# An antibody against the helical face of DivK

A glutamate sat near the end of a helix, with an arginine on one side, a threonine on the other and an isoleucine a turn away. It marked our site on DivK, a bacterial response regulator of polar differentiation.

The target sequence was: MDIFAGGKTTVLVVEDEALLRLVAVGELEDAGMATLEAENGSQALEILGCNRSIDVVFTDIDMPGAINGIELANIVRETYPHMRVIVVSGLSNIENTTLHKAIPFYSKPYDMARIIEQMQAIERIARPQDQTQSDI

The starting antibody Fv was: VH: QVQLVESGGGVVKPGGSLRVSCVVSGFTVSENGMHWVRQAPGKGLEWVSSIYSGGGYTNYAESVKGRFTISRDNAKNSLYLQMNSLRAEDTAVYYCARLGAPDDDGDYSSPWGQGTLVTVSS VL: QAVVTQPPSVSGAPGQRVIISCTGSGSNNGDLWVVHWYQQLPGTAPKLLIYGNDKRPSGVPDRFSGSKSGTSASLAITGLQAEDEADYYCQSVGVNGAMVFGGGTKLTVL

Predicted structure:
């Protein structure tokens, strides 16, 4: 579907396990979202720097490489303030991590339908159009 | 109550090294992205380096890669910039700052220090 | 890699409106993602004036406003006052999260 028409939420799915990434992408696309994919935090940052249409980063916490999901989530919050970040993990809580407390966290197994509702129902991130409608 | 104080500037010869420091109070360095920004005399602002919260991912301007190293000391709530192989074009006031980012309350702020002068001169 | 360009100077009389532009070029066809604006009064450190394209931090008067459209962003100052005489910088984000400042615009109040 054409993301240039506006109104379609674009999600960057960051997951190193290909089957898990495919399932997540499928569920998001079935809900009417556009998706981009990354296998690790470094690839995610490259995509973010080149793609202004991303509204949400959905990332697994445990990823190999120089940038794990916690680091990615914190970088996105601090660098792209209009963008939402959602983190999933096998951990039952995140109190012993460096994840910023304002970042939504879901433990596995998570209910993707509820995560999608959060992505759709509360729009704290304006569309990449940055002009506010003038009032009367 | 938020305060950033830079120190360690001075005069150094080309090819020399210098470390500048920034002591922070009023917020926790390890929980915030922190940046060095420099300003040559009579010139504009130039981003130098960043260290991000949490795991300490770092980033550098191309002009300083391989010569400068950003770091922090969480116990002292301090930020550092180690500058090696200094050149005349590195002469500037060096600021530590949090660039426009959400604070713990979700409000946006960007506290800057007053800067420390580094002069690279024969 | 992103390049952000500002006019070197603008001027206005007290009470007038001035606009300072910020234009992206280079990577991503020059599209700006997010723009912050900073004011630097003579002899002082920069101060955040506008964040996230168009939002004001607490304590910034509503006569300062920001907007963004694709490759261009603008800072508008209405009701110009003598104390507005300063340098103004836009800041965006380039590739791989690198921070990018515009070259700065000197505002003179006539």
């Amino acid at each position: 579907m054409d993301i240039f028409a506006g109104g379609k939420t674009t999600v960057l799915v960051v997951e190193d396990e290909a089957l898990l990434r495919l399932v997540a992408v499928g569920e998001l696309e079935d809900a009417g979202m556009a998706t981009l994919e990354a296998e690790n935090g470094s690839q995610a940052l490259e995509i973010l720097g080149c793609n202004r249409s991303i509204d949400v980063v959905f990332t697994d916490i445990d990823m190999p490489g120089a940038i794990n999901g916690i680091e990615l989530a914190n970088i996105v919050r601090e660098t792209y303030p209009h963008m939402r970040v959602i983190v999933v993990s096998g951990l039952s809580n995140i109190e012993n991590t460096t994840l910023h407390k304002a970042i939504p966290f879901y433990s596995k197994p998570y209910d993707m339908a509820r995560i999608i509702e959060q992505m759709q129902a509360i729009e704290r991130i304006a569309r990449p159009q940055d002009q506010t409608q003038s009032d009367i | 109550q938020v305060q950033l104080v830079e120190s360690g500037g001075g005069v150094v010869k080309p090819g020399g090294s210098l470390r500048v420091s920034c002591v922070v109070s009023g917020f926790t360095v390890s929980e915030n992205g922190m940046h060095w920004v420099r300003q040559a005399p009579g010139k504009g602002l130039e981003w130098v380096s960043s260290i991000y919260s949490g795991g300490g991912y770092t980033n550098y301007a191309e002009s300083v890669k391989g010569r400068f190293t950003i770091s922090r000391d969480n116990a002292k709530n301090s930020l550092y910039l180690q500058m090696n192989s200094l050149r005349a074009e590195d002469t500037a006031v060096y600021y530590c700052a949090r660039l426009g980012a959400p604070d713990d309350d979700g409000d946006y702020s960007s506290p800057w220090g007053q800067g420390t002068l580094v002069t690279v001169s024969s | 890699q992103a390049v952000v360009t500002q006019p070197p100077s603008v001027s206005g009389a007290p009470g007038q409106r001035v606009i300072i532009s910020c234009t992206g070029s280079g990577s991503n066809n020059g599209d700006l993602w997010v723009v912050h604006w900073y004011q630097q009064l003579p002899g002082t450190a920069p101060k955040l004036l506008i964040y996230g394209n168009d939002k004001r931090p607490s304590g910034v008067p509503d006569r300062f406003s920001g907007s963004k459209s694709g490759t261009s962003a603008s800072l508008a100052i209405t009701g110009l006052q003598a104390e507005d005489e300063a340098d103004y910088y836009c800041q965006s984000v380039g590739v791989n999260g690198a921070m990018v400042f515009g070259g700065g615009t000197k505002l003179t109040v006539l």

Every structure and outcome here came from computational prediction, and none was tested experimentally. The prefixes H: and L: mark the antibody's heavy and light chains, each numbered sequentially, and unprefixed residues belong to DivK.

That glutamate, E78, began with hydrogen bonds to H:S53 and the backbone of H:G33. H:Y52 and H:Y57 rested on I75, CDR-H3 reached R77, P81 and H100, and the light chain covered the region around C50 and Y80.

## CDR-L1 and the end of a helix

In the first round, L:W33P was predicted to tighten the binder's hold compared with the starting design. The tryptophan had spread across R52, S53, I54, Y80 and M83, whereas the compact proline lay against G49 and Y80. The pose shifted, and L:D31 traded its salt bridge with R52 for contact with N51. L:N28 gained a hydrogen bond to the G49 backbone, and L:V34 met Y80. Perhaps a smaller, stiffer residue let the loop settle closer to the helix. This variant became the running best.

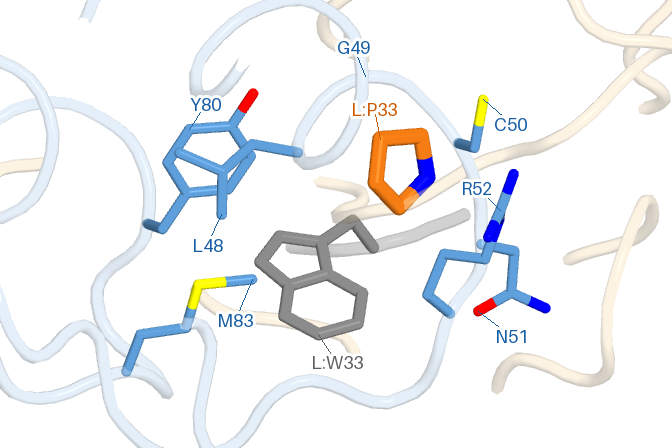
The site of L:W33P near G49, R52 and Y80, with the old side chain gray, the new one orange and target residues blue. In every panel, a dashed line is a polar contact in that particular model; the discussion ignores those that don't recur across predictions.

## CDR-H2 and the surface around I75

Predicted binding fell after the next mutation, H:Y57Q. The tyrosine had covered a hydrophobic patch of L45, I67 and I75. Glutamine kept I67 and formed hydrogen bonds to E71 and the A66 backbone, but let go of L45 and I75. The new polar contacts apparently could not replace the ring's coverage, and the tyrosine stayed.

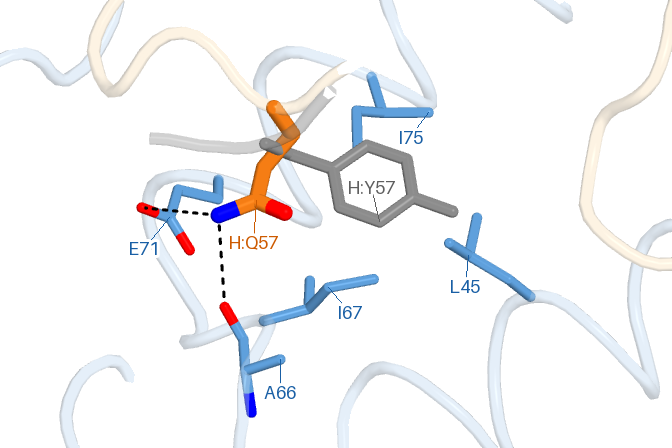
H:Y57Q beside L45, A66, I67, E71 and I75.

For modelled binding, H:Y52S + L:G97P was strongly detrimental. H:Y52 had leaned on I75, while L:G97, in CDR-L3, had made no consistent contact. The variant could not be placed reliably on DivK. Serine removed an aromatic surface and proline restricted a flexible backbone, so either might have been responsible.

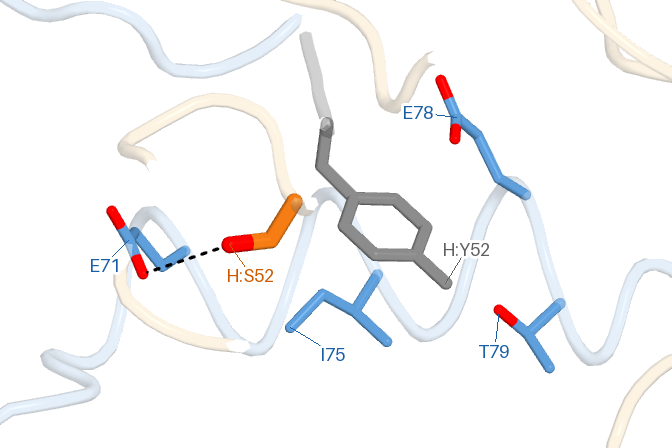
H:Y52S with E71, I75, E78 and T79.

Then came H:Y52K alone, and the computed verdict was severely destabilizing for binding. No dependable pose emerged. With E71 and E78 nearby, a positive charge might have seemed attractive, but a flexible lysine was probably a poor substitute for a flat ring against I75.

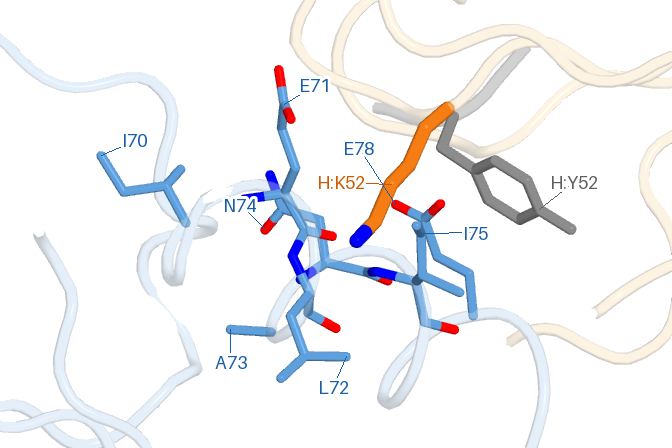
H:Y52K laid onto the earlier design's pose, near E71, N74, I75 and E78.

H:Y52K + H:Y108M was predicted to reduce affinity sharply. In CDR-H3, H:Y108 had touched P81 and hydrogen-bonded to its backbone, a bond that a methionine side chain could hardly reproduce. The pose was again uncertain, but the lysine had done that by itself, so we learned little about methionine.

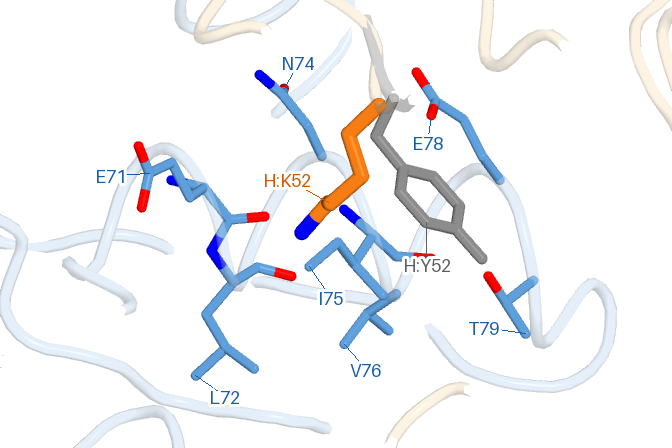
H:Y52K superimposed on the earlier design's pose, among E71, I75, E78 and T79.

With H:S53N + H:Y57V, the complex was expected to bind far less tightly than the running best. The serine had hydrogen-bonded to E78, and the tyrosine had spanned the hydrophobic patch. No trustworthy arrangement remained to inspect. Valine's short reach was a plausible cause, though the bulkier asparagine could also have contributed.

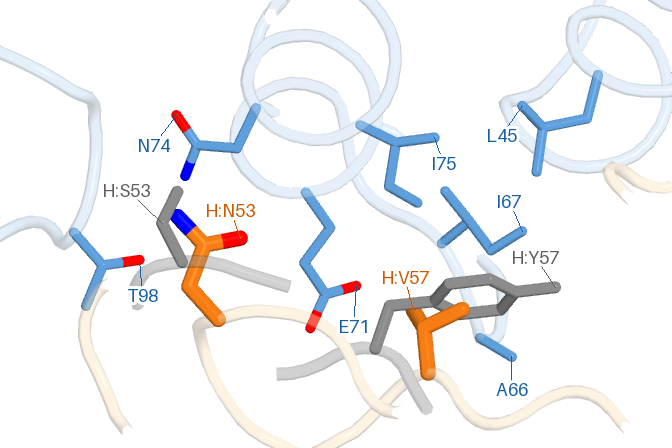
H:Y57V and H:S53N with L45, I67, E71, N74 and I75.

H:Y57L + L:G94L loosened the predicted hold. The heavy-chain leucine met E71 instead of L45, I67 and I75. In CDR-L3, the glycine had only grazed G49, and its replacement found no lasting partner. The effects could not be separated, but the glutamine, valine and leucine variants all fitted the idea that H:57 needed tyrosine's reach and breadth, beyond simple hydrophobicity.

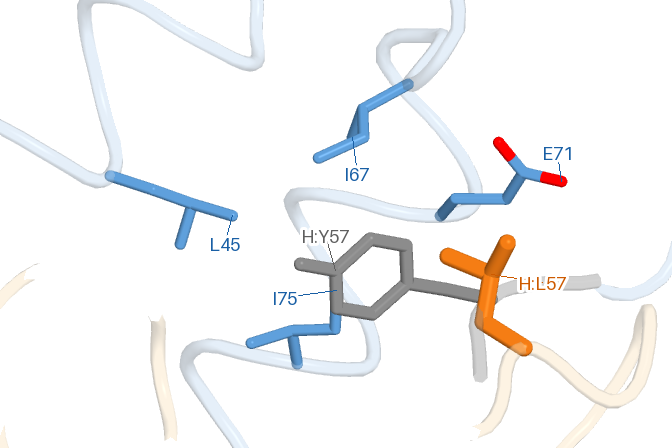
H:Y57L near L45, I67, E71 and I75.

Modelled binding declined after H:Y52W + L:G52I. Tryptophan retained I75, added contact with E78 and hydrogen-bonded to T79. The isoleucine, in CDR-L2, lay against P81 and H82, where glycine had just brushed P81. Meanwhile, CDR-L1 gained a hydrogen bond to H82 but lost its contacts with G49 and N51. Added bulk may have eased that loop away from the helix. We still carried only L:W33P.

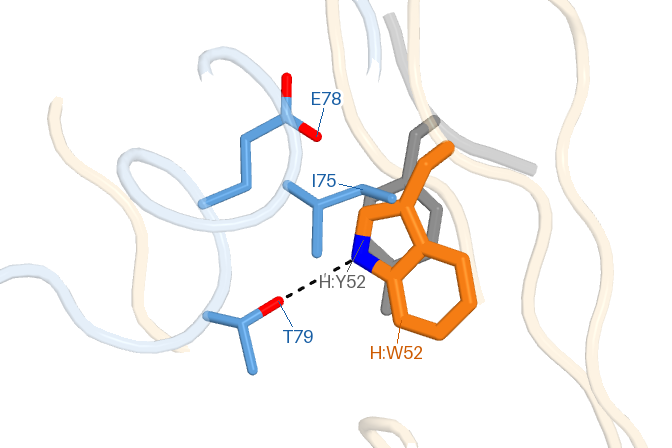
H:Y52W alongside I75, E78 and T79.

## CDR-H1, the third loops and the surface around E78

For predicted binding, H:S30K + H:G33A was about neutral. Neither serine nor lysine at H:30 engaged the target steadily. At H:33, the backbone hydrogen bond to E78 gave way to packing by alanine against that same residue. L:D31 left N51 and recovered its R52 salt bridge, and L:P33 hydrogen-bonded to H82. The exchanges seemed to balance, and the running best stood.

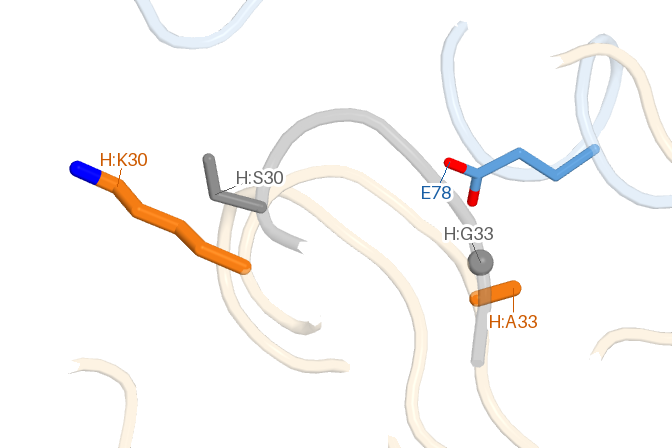
H:G33A and H:S30K, with target residue E78.

For H:P102Q + L:V93Y, the calculation pointed to a major destabilization of binding. The proline had rested against R77 and the valine against T79, on either side of E78. The variant had no reliable pose. Glutamine may have relaxed the shape of CDR-H3, or tyrosine may have crowded a space suited to valine.

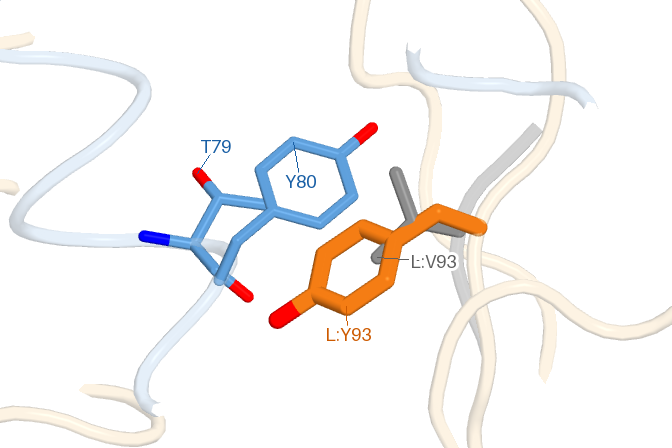
L:V93Y laid onto the earlier design's pose, beside T79 and Y80.

H:E31S + L:V95F was predicted to enhance affinity greatly. The heavy-chain glutamate had been at the fringe of E78 and H100, and serine lightly touched N74, T98 and H100. In CDR-L3, valine had met E46, whereas phenylalanine lay over G49 and C50. Removing a negative charge near E78 may have eased repulsion, and a glycine in a helix offers room for a ring to lie close. Neither mutation was tried alone, so the credit belonged to the pair.

The pose shifted as well. H:H35 now hydrogen-bonded to E78, and H:A101 made a backbone-to-backbone hydrogen bond with it. The H:S53 bond to E78 disappeared, as did the packing of H:P102 on R77 and H:Y108 on P81. H:R98 also came close to R77, an unfavorable pairing of charges that was apparently tolerated. Both mutations joined L:W33P in the running best.

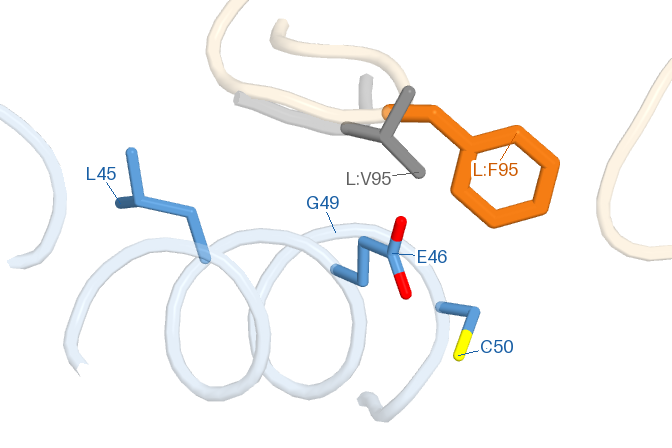
L:V95F with L45, E46, G49 and C50.

The complex with H:P102R + L:G97F was modelled as much weaker than that new running best. The proline's backbone had hydrogen-bonded to R77, while the glycine had no stable partner. No convincing pose was found. Arginine would have added positive charge near R77, although losing proline's rigidity could explain both this result and the one with glutamine. Replacing the small, flexible L:G97 was equally suspect.

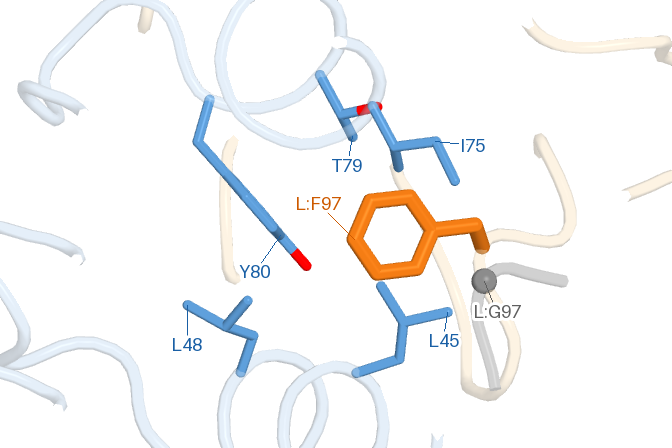
L:G97F near L45, L48, I75, T79 and Y80.

## The edges of the interface

H:S31N + H:G55N left the predicted hold far looser. At H:31, light contacts with N74, T98 and H100 became a glancing one with E78. At H:55, in CDR-H2, asparagine packed against and hydrogen-bonded to E71, which glycine had only skimmed. However, the bonds from H:H35 and H:A101 to E78 vanished, and H:R98 moved away from R77. A gain at the edge seemed to have come at the center's expense.

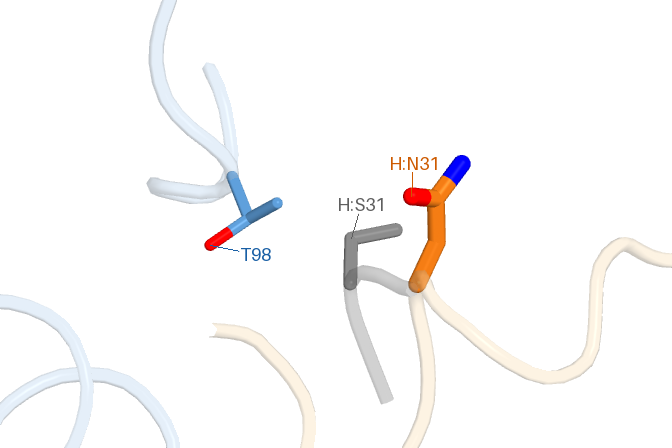
H:S31N and target residue T98.

Computed binding dropped steeply after H:G106E. Neither residue at this CDR-H3 position touched DivK consistently, so direct contacts offered no explanation. Yet H:H35 and H:A101 again lost E78, H:R98 left R77, and H:S53 regained its earlier bond to E78. The glycine may have allowed a loop shape that glutamate disfavored, particularly following a run of aspartates.

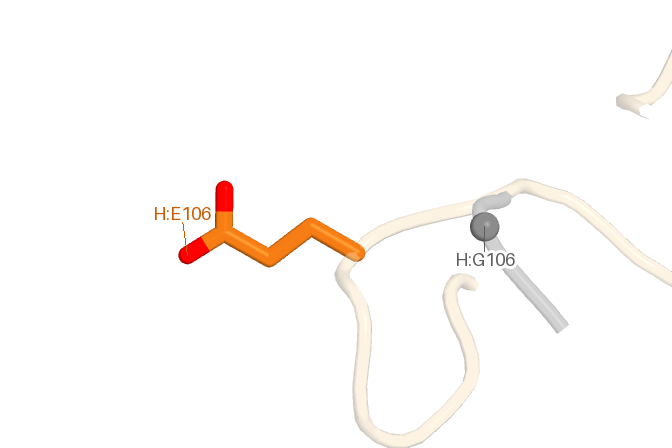
H:G106E with the old binder laid onto the new pose and no target residue close enough to be drawn.

For expected binding, L:D31H was highly detrimental. The aspartate in CDR-L1 had made only slight contact with R52, and histidine settled against N51 instead. Across the interface, H:H35 lost its bond to E78, the H:D103 backbone lost its bond to R77, and H:R98 drew away from R77. A negative charge near R52 may have helped orient the antibody, but the local contacts hardly explained so large an effect.

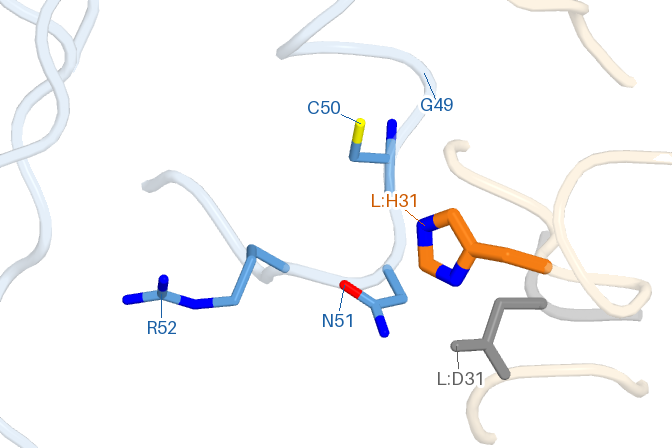
L:D31H beside G49, C50, N51 and R52.

## What this face of DivK asked for

The best design overall carried L:W33P + H:E31S + L:V95F. It had a confidently modelled interface and was predicted to bind far better than the start.

Its sequence was: VH: QVQLVESGGGVVKPGGSLRVSCVVSGFTVSSNGMHWVRQAPGKGLEWVSSIYSGGGYTNYAESVKGRFTISRDNAKNSLYLQMNSLRAEDTAVYYCARLGAPDDDGDYSSPWGQGTLVTVSS VL: QAVVTQPPSVSGAPGQRVIISCTGSGSNNGDLPVVHWYQQLPGTAPKLLIYGNDKRPSGVPDRFSGSKSGTSASLAITGLQAEDEADYYCQSVGFNGAMVFGGGTKLTVL

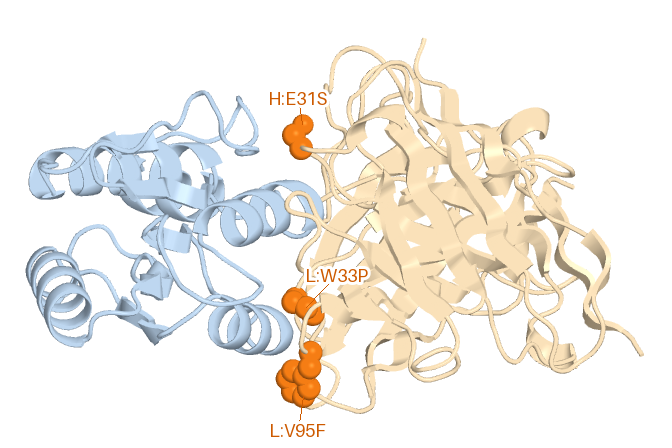
The whole final complex, with DivK pale blue, the binder pale orange and side chains that differ from the start as orange spheres.

The predictions favored a network of hydrogen bonds around E78, supplied by H:H35 and the backbones of H:G33 and H:A101. Beside it, H:P102 and H:D103 held R77, and H:D103 also reached H100. The hydrophobic surface favored tyrosines, with H:Y52 on I75 and H:Y57 across L45, I67 and I75.

On the light-chain side, the preferred arrangement had a compact proline at L:33 against G49, valines at L:34 and L:93 against T79, and aspartate at L:31 near R52. An aromatic ring at L:95, over G49 and C50, was favored together with a small, neutral serine at H:31.

The calculations argued against replacing either CDR-H2 tyrosine, putting glutamate in place of H:G106 or histidine in place of L:D31. Evidence from paired mutations also suggested caution with H:P102, L:V93 and L:G97. Above all, extra contacts at the rim did not improve predicted binding when the hydrogen bonds to E78 were lost with them.